# Shaping a nanobody against the leukemia inhibitory factor receptor

The target was a fibronectin type-III domain of the human leukemia inhibitory factor receptor, a cytokine receptor. The site was a face of β-strands rich in small polar side chains, with hydrophobic patches and flanking loops. All structures and binding effects described here were computed, and none was measured in an experiment.

Target sequence: GPDTWREWSSDGKNLIIYWKPLPINEANGKILSYNVSCSSDEETQSLSEIPDPQHKAEIRLDKNDYIISVVAKNSVGSSPPSKIASMEIPND

Starting nanobody: EVQLLESGGGEVQPGGSLRLSCAASGFTSRIQRMSWYRQAPGKQREWVSTIFKTGISYYAESVKGRFTISRDNAKNTLYLQMSSLRAEDTAVYYCAALILRPGRRGDDDDDDYDYWGQGTLVTVKP

This is the structural model for those sequences.
């Protein structure tokens, strides 16, 4: 999936997720949108149909560890979901 | 610890159908997503489909519309329903599970799953 990374907002309450466009050899046609998900043992939060020029999303999360995934979609199918390792929301 | 066991592979004629199963056992409550991968002889392992804990599913372009991923939570079993099979679908199919791990880790490769099954062979005859 798309090369993905993250940072916390300055107040520590939001996760900002960034991704790069897929390389041309992986895109398999024009990318139309992205889906982003953050999953913990307790919950999953998702943002869907983020239009292609946008490579950034912000999600408010409760304190927990998450797996973060970005999926790129074209008119036919999807990329494999990316993976960012589990992380804990800072207490401060 | 999670153990994954695939079954349901076999030989099938072009245009035929098969249903693969992946039984999960052990501490399965922390599984956040499960995927099918496949590897044809002499080729790199290829992503096929993923289902998230929520039931949301994604498919590679090469299989979308022909394959359906699903899970039965009561049986802790992942399925791949394959139809309209073609010669290029011939491969060993692997089940993979990603669990939530506490701690600080850097980014991992897309296909770096925590647990893998041993694989089940699907052969689509000429």
């Amino acid at each position: 999936g798309p090369d993905t990374w993250r940072e916390w907002s300055s107040d520590g309450k939001n996760l900002i997720i960034y991704w790069k466009p897929l390389p041309i050899n992986e895109a398999n046609g024009k990318i139309l949108s992205y889906n982003v998900s953050c999953s913990s043992d307790e919950e999953t939060q998702s943002l869907s149909e983020i239009p292609d020029p946008q490579h950034k999303a912000e999600i408010r999360l409760d304190k927990n560890d998450y797996i973060i995934s970005v999926v790129a979609k074209n008119s036919v199918g999807s990329s494999p979901p990316s993976k960012i390792a589990s992380m804990e929301i800072p207490n401060d | 610890e999670v153990q994954l066991l695939e079954s349901g592979g076999g030989e099938v004629q072009p245009g035929g159908s098969l249903r693969l199963s992946c039984a999960a056992s052990g501490f399965t409550s922390r599984i956040q997503r499960m995927s099918w991968y496949r590897q044809a002889p002499g080729k790199q392992r290829e992503w096929v489909s993923t289902i998230f804990k929520t039931g949301i599913s994604y498919y590679a372009e090469s299989v979308k519309g022909r394959f359906t991923i699903s899970r039965d939570n009561a049986k802790n079993t992942l399925y791949l329903q394959m139809s309209s099979l073609r010669a290029e679908d011939t491969a060993v199919y692997y089940c993979a599970a990603l669990i939530l791990r506490p701690g600080r880790r850097g980014d991992d490769d897309d296909d770096d799953y925590d647990y893998w099954g041993q694989g089940t062979l699907v052969t689509v005859k000429p």

Numbering runs sequentially along each chain, and residues belong to the binder unless labelled as target residues. Each step modified the baseline, the best design up to that point.

## CDR3 and the edge of the site

Step 1 combined R101→K/P102→R/R105→L/D110→A. R101 and P102 had grazed target D65, R105 had brushed target R6 and A85, and D110 had hydrogen-bonded to the backbone of target G1. Of the two designs, the better predicted binder was the baseline, by far. The variant could not be placed reliably on the target, leaving the cause unresolved.

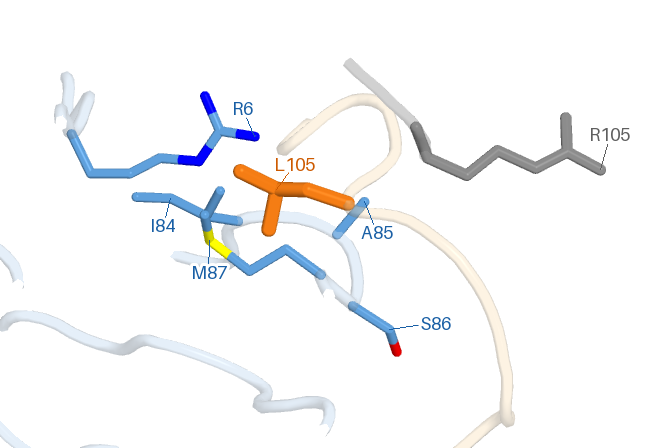
R105→L overlaid on the earlier pose near target R6 and A85, with the old side chain gray, the new orange and target residues blue. Dashes in these pictures mark polar contacts in a single prediction; the text counts only contacts that most of the models share.

Step 2 paired G103→A/R105→L, where G103 had lightly touched target D65 and M87. The pair severely compromised predicted affinity, and no dependable pose emerged. The loop may have needed glycine's flexibility or a polar residue at 105.

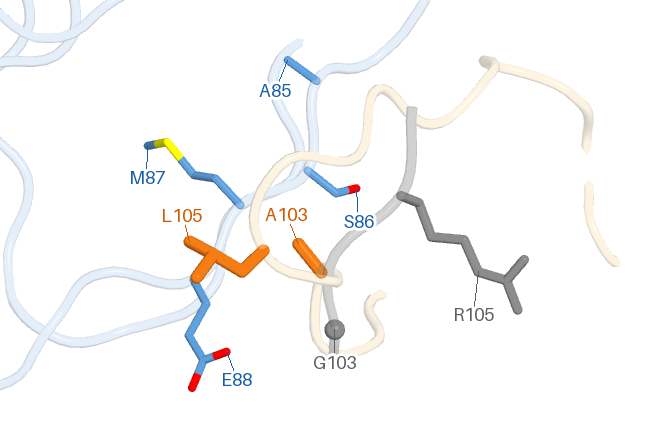
G103→A/R105→L beside target A85, S86, M87 and E88.

## CDR2 and CDR3 across the strands

Step 3 made T54→D at a CDR2 residue resting against target T44. The variant was predicted to be better able to bind and became the baseline. D54 kept that contact, while Q32 gained a hydrogen bond to target S39, K53 bonded to the backbone of target S40, and F52 met target S37. Removing threonine's β-branch may have let the loops settle closer.

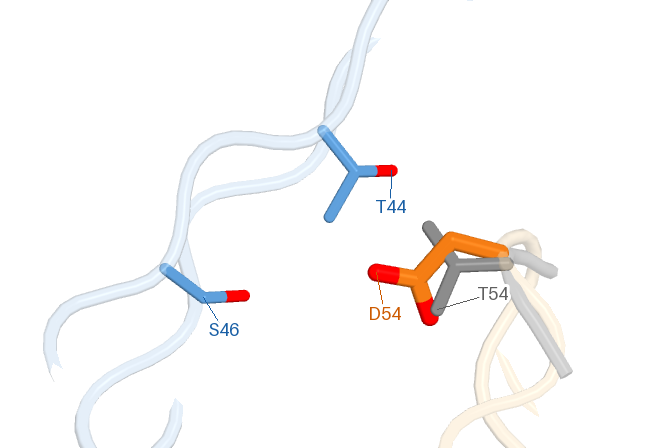
T54→D with target T44 and S46.

Step 4 introduced F52→M/D107→Y. F52 had lain against target S37, S69 and P81, while D107 in CDR3 had skimmed target T4, W5, I84 and A85. In the model, this binder outperformed the baseline and replaced it. M52 made only faint contact, but Y107 lay against target I67, K83 and I84. A ring plausibly suited their hydrocarbon surfaces better than a carboxylate, though this step alone could not assign credit.

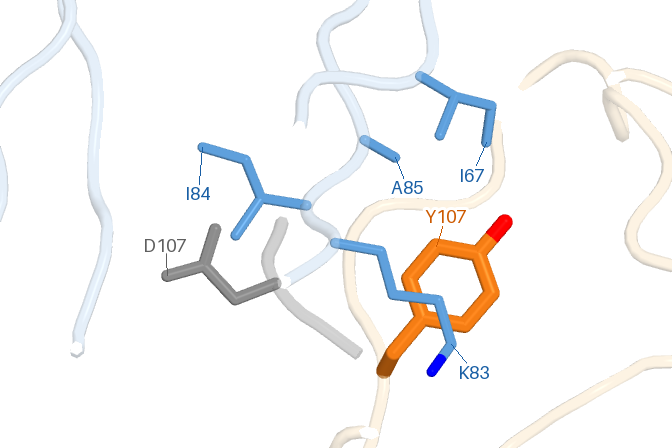
D107→Y near target I67, K83 and I84, with the old binder overlaid on the new pose.

## Polar contacts around target S82 and K83

Step 5 made R33→M/G103→L/D110→I/Y113→K. R33 in CDR1 had hydrogen-bonded to target S69 and the backbone of target S82, and D110 to target G1 and K83. G103 and Y113 had made only glancing contacts. With these substitutions, computed affinity fell sharply. Without a credible pose, no single change could be blamed.

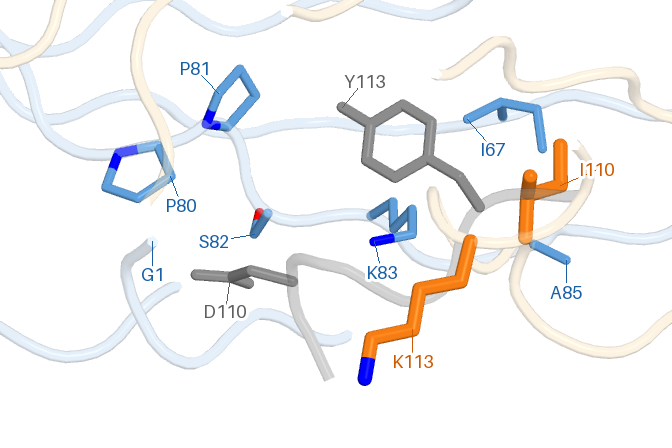
D110→I/Y113→K overlaid on the earlier pose near target G1, P80 and K83.

Step 6 tried S29→G/R33→L/D54→P/D111→G. Besides R33, this replaced D54, which by now touched target T44 and hydrogen-bonded to target S46. S29 and D111 had grazed target D41 and K83, respectively. The variant was predicted to perform far worse than the baseline, and its placement was uncertain. Proline might have distorted CDR2, but its effect was not isolated.

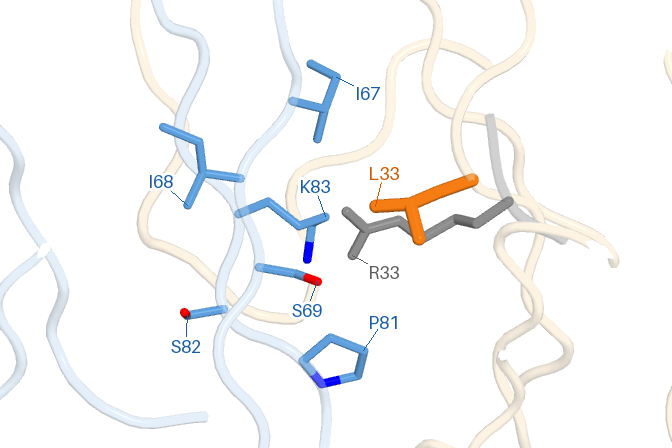
R33→L with target S69, P81 and S82.

## Packing around target I67 and P81

Step 7, M52→F, restored phenylalanine where methionine had brushed target S37, S69 and P81. Neither design was the better predicted binder, so M52 stayed. The ring packed more closely without evident benefit, which pointed to D107→Y as the source of the gain in step 4.

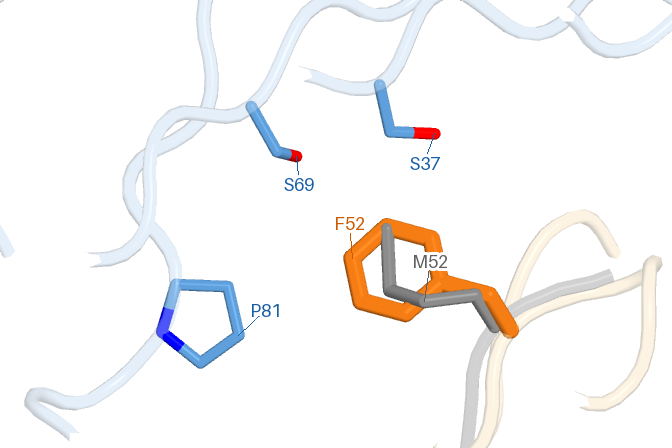
M52→F against target S37, S69 and P81.

Step 8 paired S29→K/L100→I. S29 had skirted target D41, and L100 in CDR3 had nestled against target S40, D65, Y66 and I67. The pair left predicted affinity about the same and was not retained. Both new residues kept the old partners, suggesting that this patch accepted either aliphatic shape at 100.

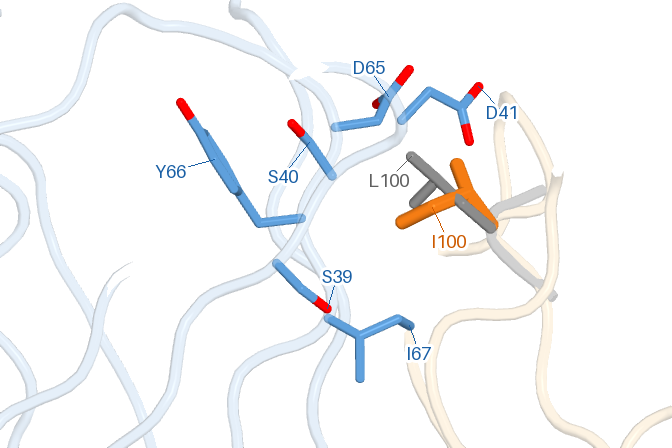
L100→I among target S40, D65, Y66 and I67.

Step 9 made Y58→F/Y107→W. Y58 in CDR2 had hydrogen-bonded to target N35 and lain against target N35, V71 and S78, while Y107 had covered target I67, K83 and I84. The variant was expected to be far less able to bind. F58 lost the hydrogen bond and target S78, W107 shifted to target T4 and I84, and the backbone bonds from D109 and D110 to target K83 disappeared. The missing hydroxyl at 58, the bulkier ring at 107 or both could have been responsible.

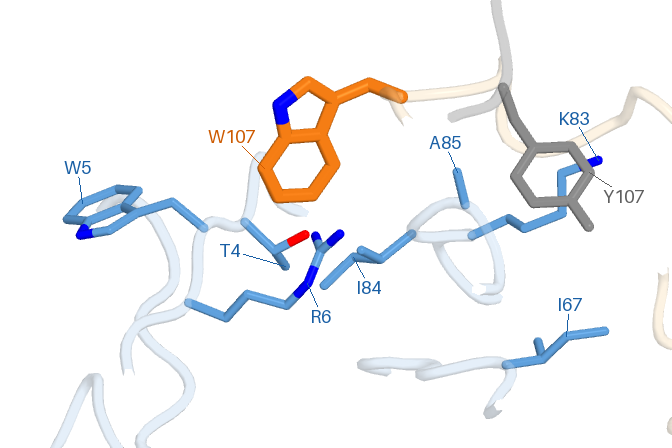
Y107→W with target T4, I67, K83 and I84.

## Contacts at the rim and on the strand face

Step 10 made R104→K at a CDR3 residue that had scarcely reached target A85. The modelled binder performed like the baseline, which was kept. Lysine preserved both the charge and the marginal contact.

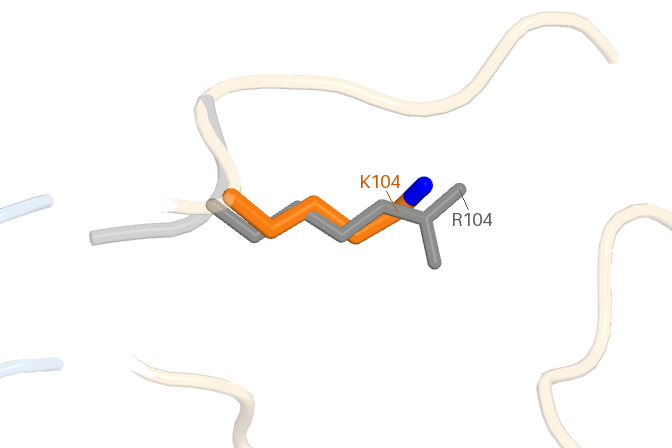
R104→K, with no target residue near enough to draw.

Step 11 combined R30→N/D109→N. R30 in CDR1 had formed a salt bridge with target D41, and the backbone of D109 had bonded to target K83. Through these substitutions predicted affinity held steady, and the baseline stood. N109 kept the backbone bond, while N30 lost the salt bridge, perhaps cheaply because water competes for such charges.

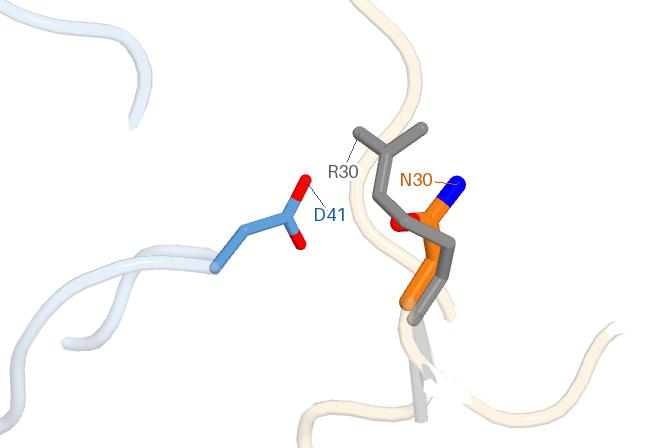
R30→N beside target D41.

Step 12, M52→A, shortened the side chain lying loosely over target S37, S69 and P81. The variant performed worse than the baseline in the prediction. Alanine made no lasting contact, so the position probably needed the bulk that methionine or phenylalanine supplied.

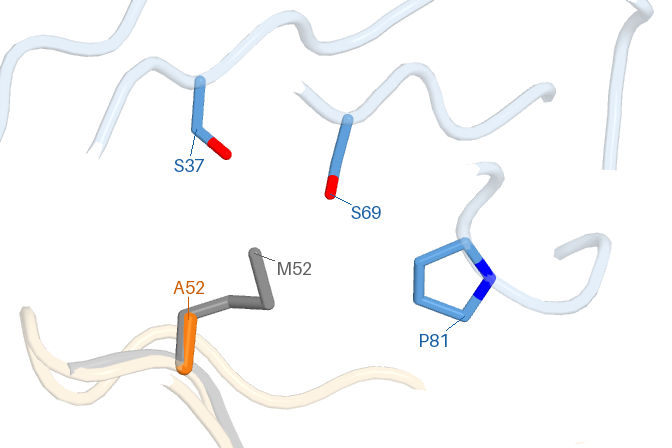
M52→A with target S37, S69 and P81.

Step 13 made S29→E at the CDR1 residue grazing target D41. Of baseline and variant, neither was predicted to bind better, and S29 remained. Glutamate, like lysine earlier, hardly engaged the target, suggesting that charge mattered little here.

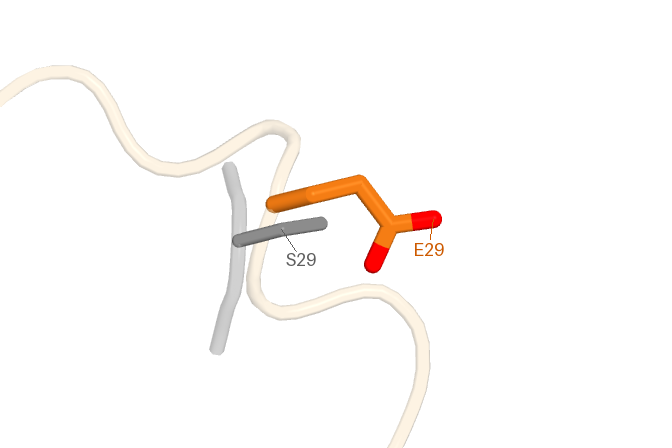
S29→E, with no target residue within drawing distance.

Step 14 paired D54→N/R105→D. D54 had engaged target T44 and S46, while R105 had brushed target A85 and M87. The pair spared predicted affinity but was not carried forward. N54 kept both contacts, suggesting that shape and hydrogen bonding counted more than charge. D105 formed a salt bridge with target R6 and leaned on target M87, without net gain.

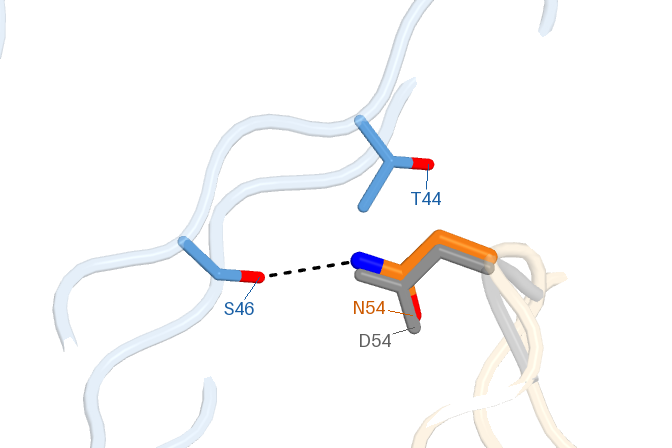
D54→N with target T44 and S46.

## The loops flanking the strands

Step 15 introduced K53→L/L100→T. K53 had hydrogen-bonded to the backbone of target S40 and D41, and L100 had covered target S40, D65, Y66 and I67. The variant was predicted to be less able to bind. L53 made no stable contact, T100 lost target S40, and the R30 salt bridge broke. A looser hold on this target loop was a likely cause, though the two substitutions were not separated.

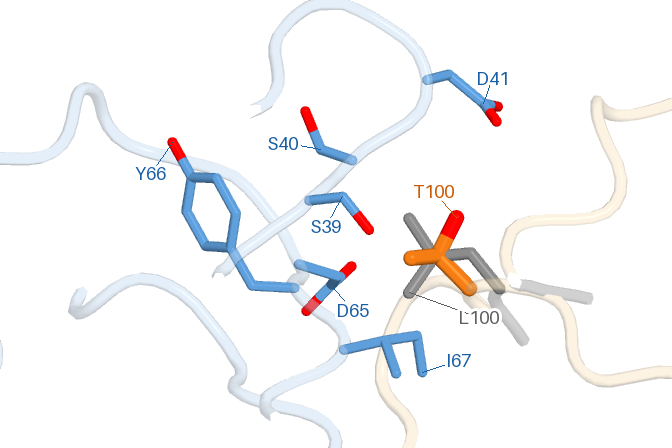
L100→T among target S40, D65, Y66 and I67.

Step 16 made S29→D/R33→T/G106→Y/Y107→S. S29 and G106 had grazed target D41 and A85, respectively. R33 had bonded to target S69 and S82, and Y107 had covered target I67, K83 and I84. The binder outperformed the baseline in the model and was adopted. T33 and S107 had no persistent contacts, but Y106 lay against target K83 and I84, while P102 reached target D65 and R105 target I89. The relocated tyrosine may have reseated CDR3, although no substitution could be credited alone.

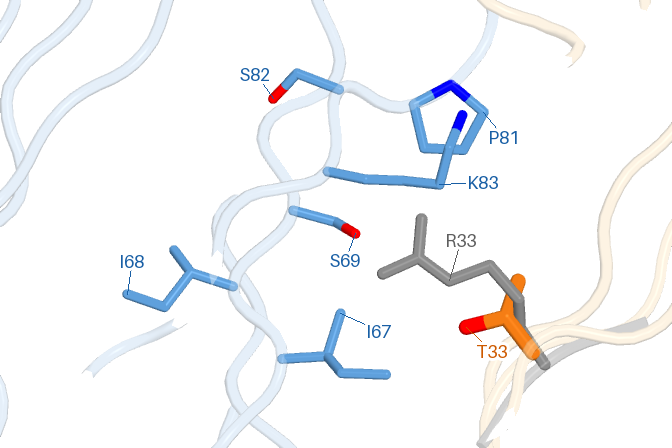
R33→T near target S69, P81 and S82.

## What the target asks of a binder

The best design came from step 16 and was predicted to bind far better than the start. It carried S29→D/R33→T/F52→M/T54→D/G106→Y/D107→S.

Final sequence: EVQLLESGGGEVQPGGSLRLSCAASGFTDRIQTMSWYRQAPGKQREWVSTIMKDGISYYAESVKGRFTISRDNAKNTLYLQMSSLRAEDTAVYYCAALILRPGRRYSDDDDDYDYWGQGTLVTVKP

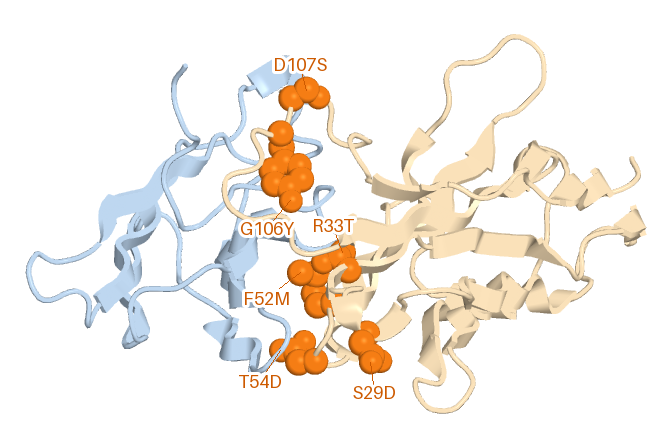
The final complex, with the target pale blue, the binder pale orange and side chains that differ from the start as orange spheres.

The predictions, with moderate confidence in the final interface, favored hydrophobic packing bordered by hydrogen bonds. Framework W47 covered target S78 through P81, Y58 engaged target N35 and V71, and Y59 paired its backbone with target S78. L98 and an aliphatic residue at 100 covered target I67, while polar Q32 and K53 held the region from target S39 to D41.

They also favored a bulky hydrophobic residue at 52, aspartate or perhaps asparagine at 54, and a tyrosine at 106 or 107 against target K83 and I84. Charge at 29 and the arginines at 30 and 33 appeared dispensable in at least some combinations. Alanine at 52 was the only change disfavored on its own. Combined substitutions argued for caution with proline at 54, phenylalanine at 58, tryptophan at 107, leucine at 53 or 105, threonine at 100, and replacement of G103 or D110.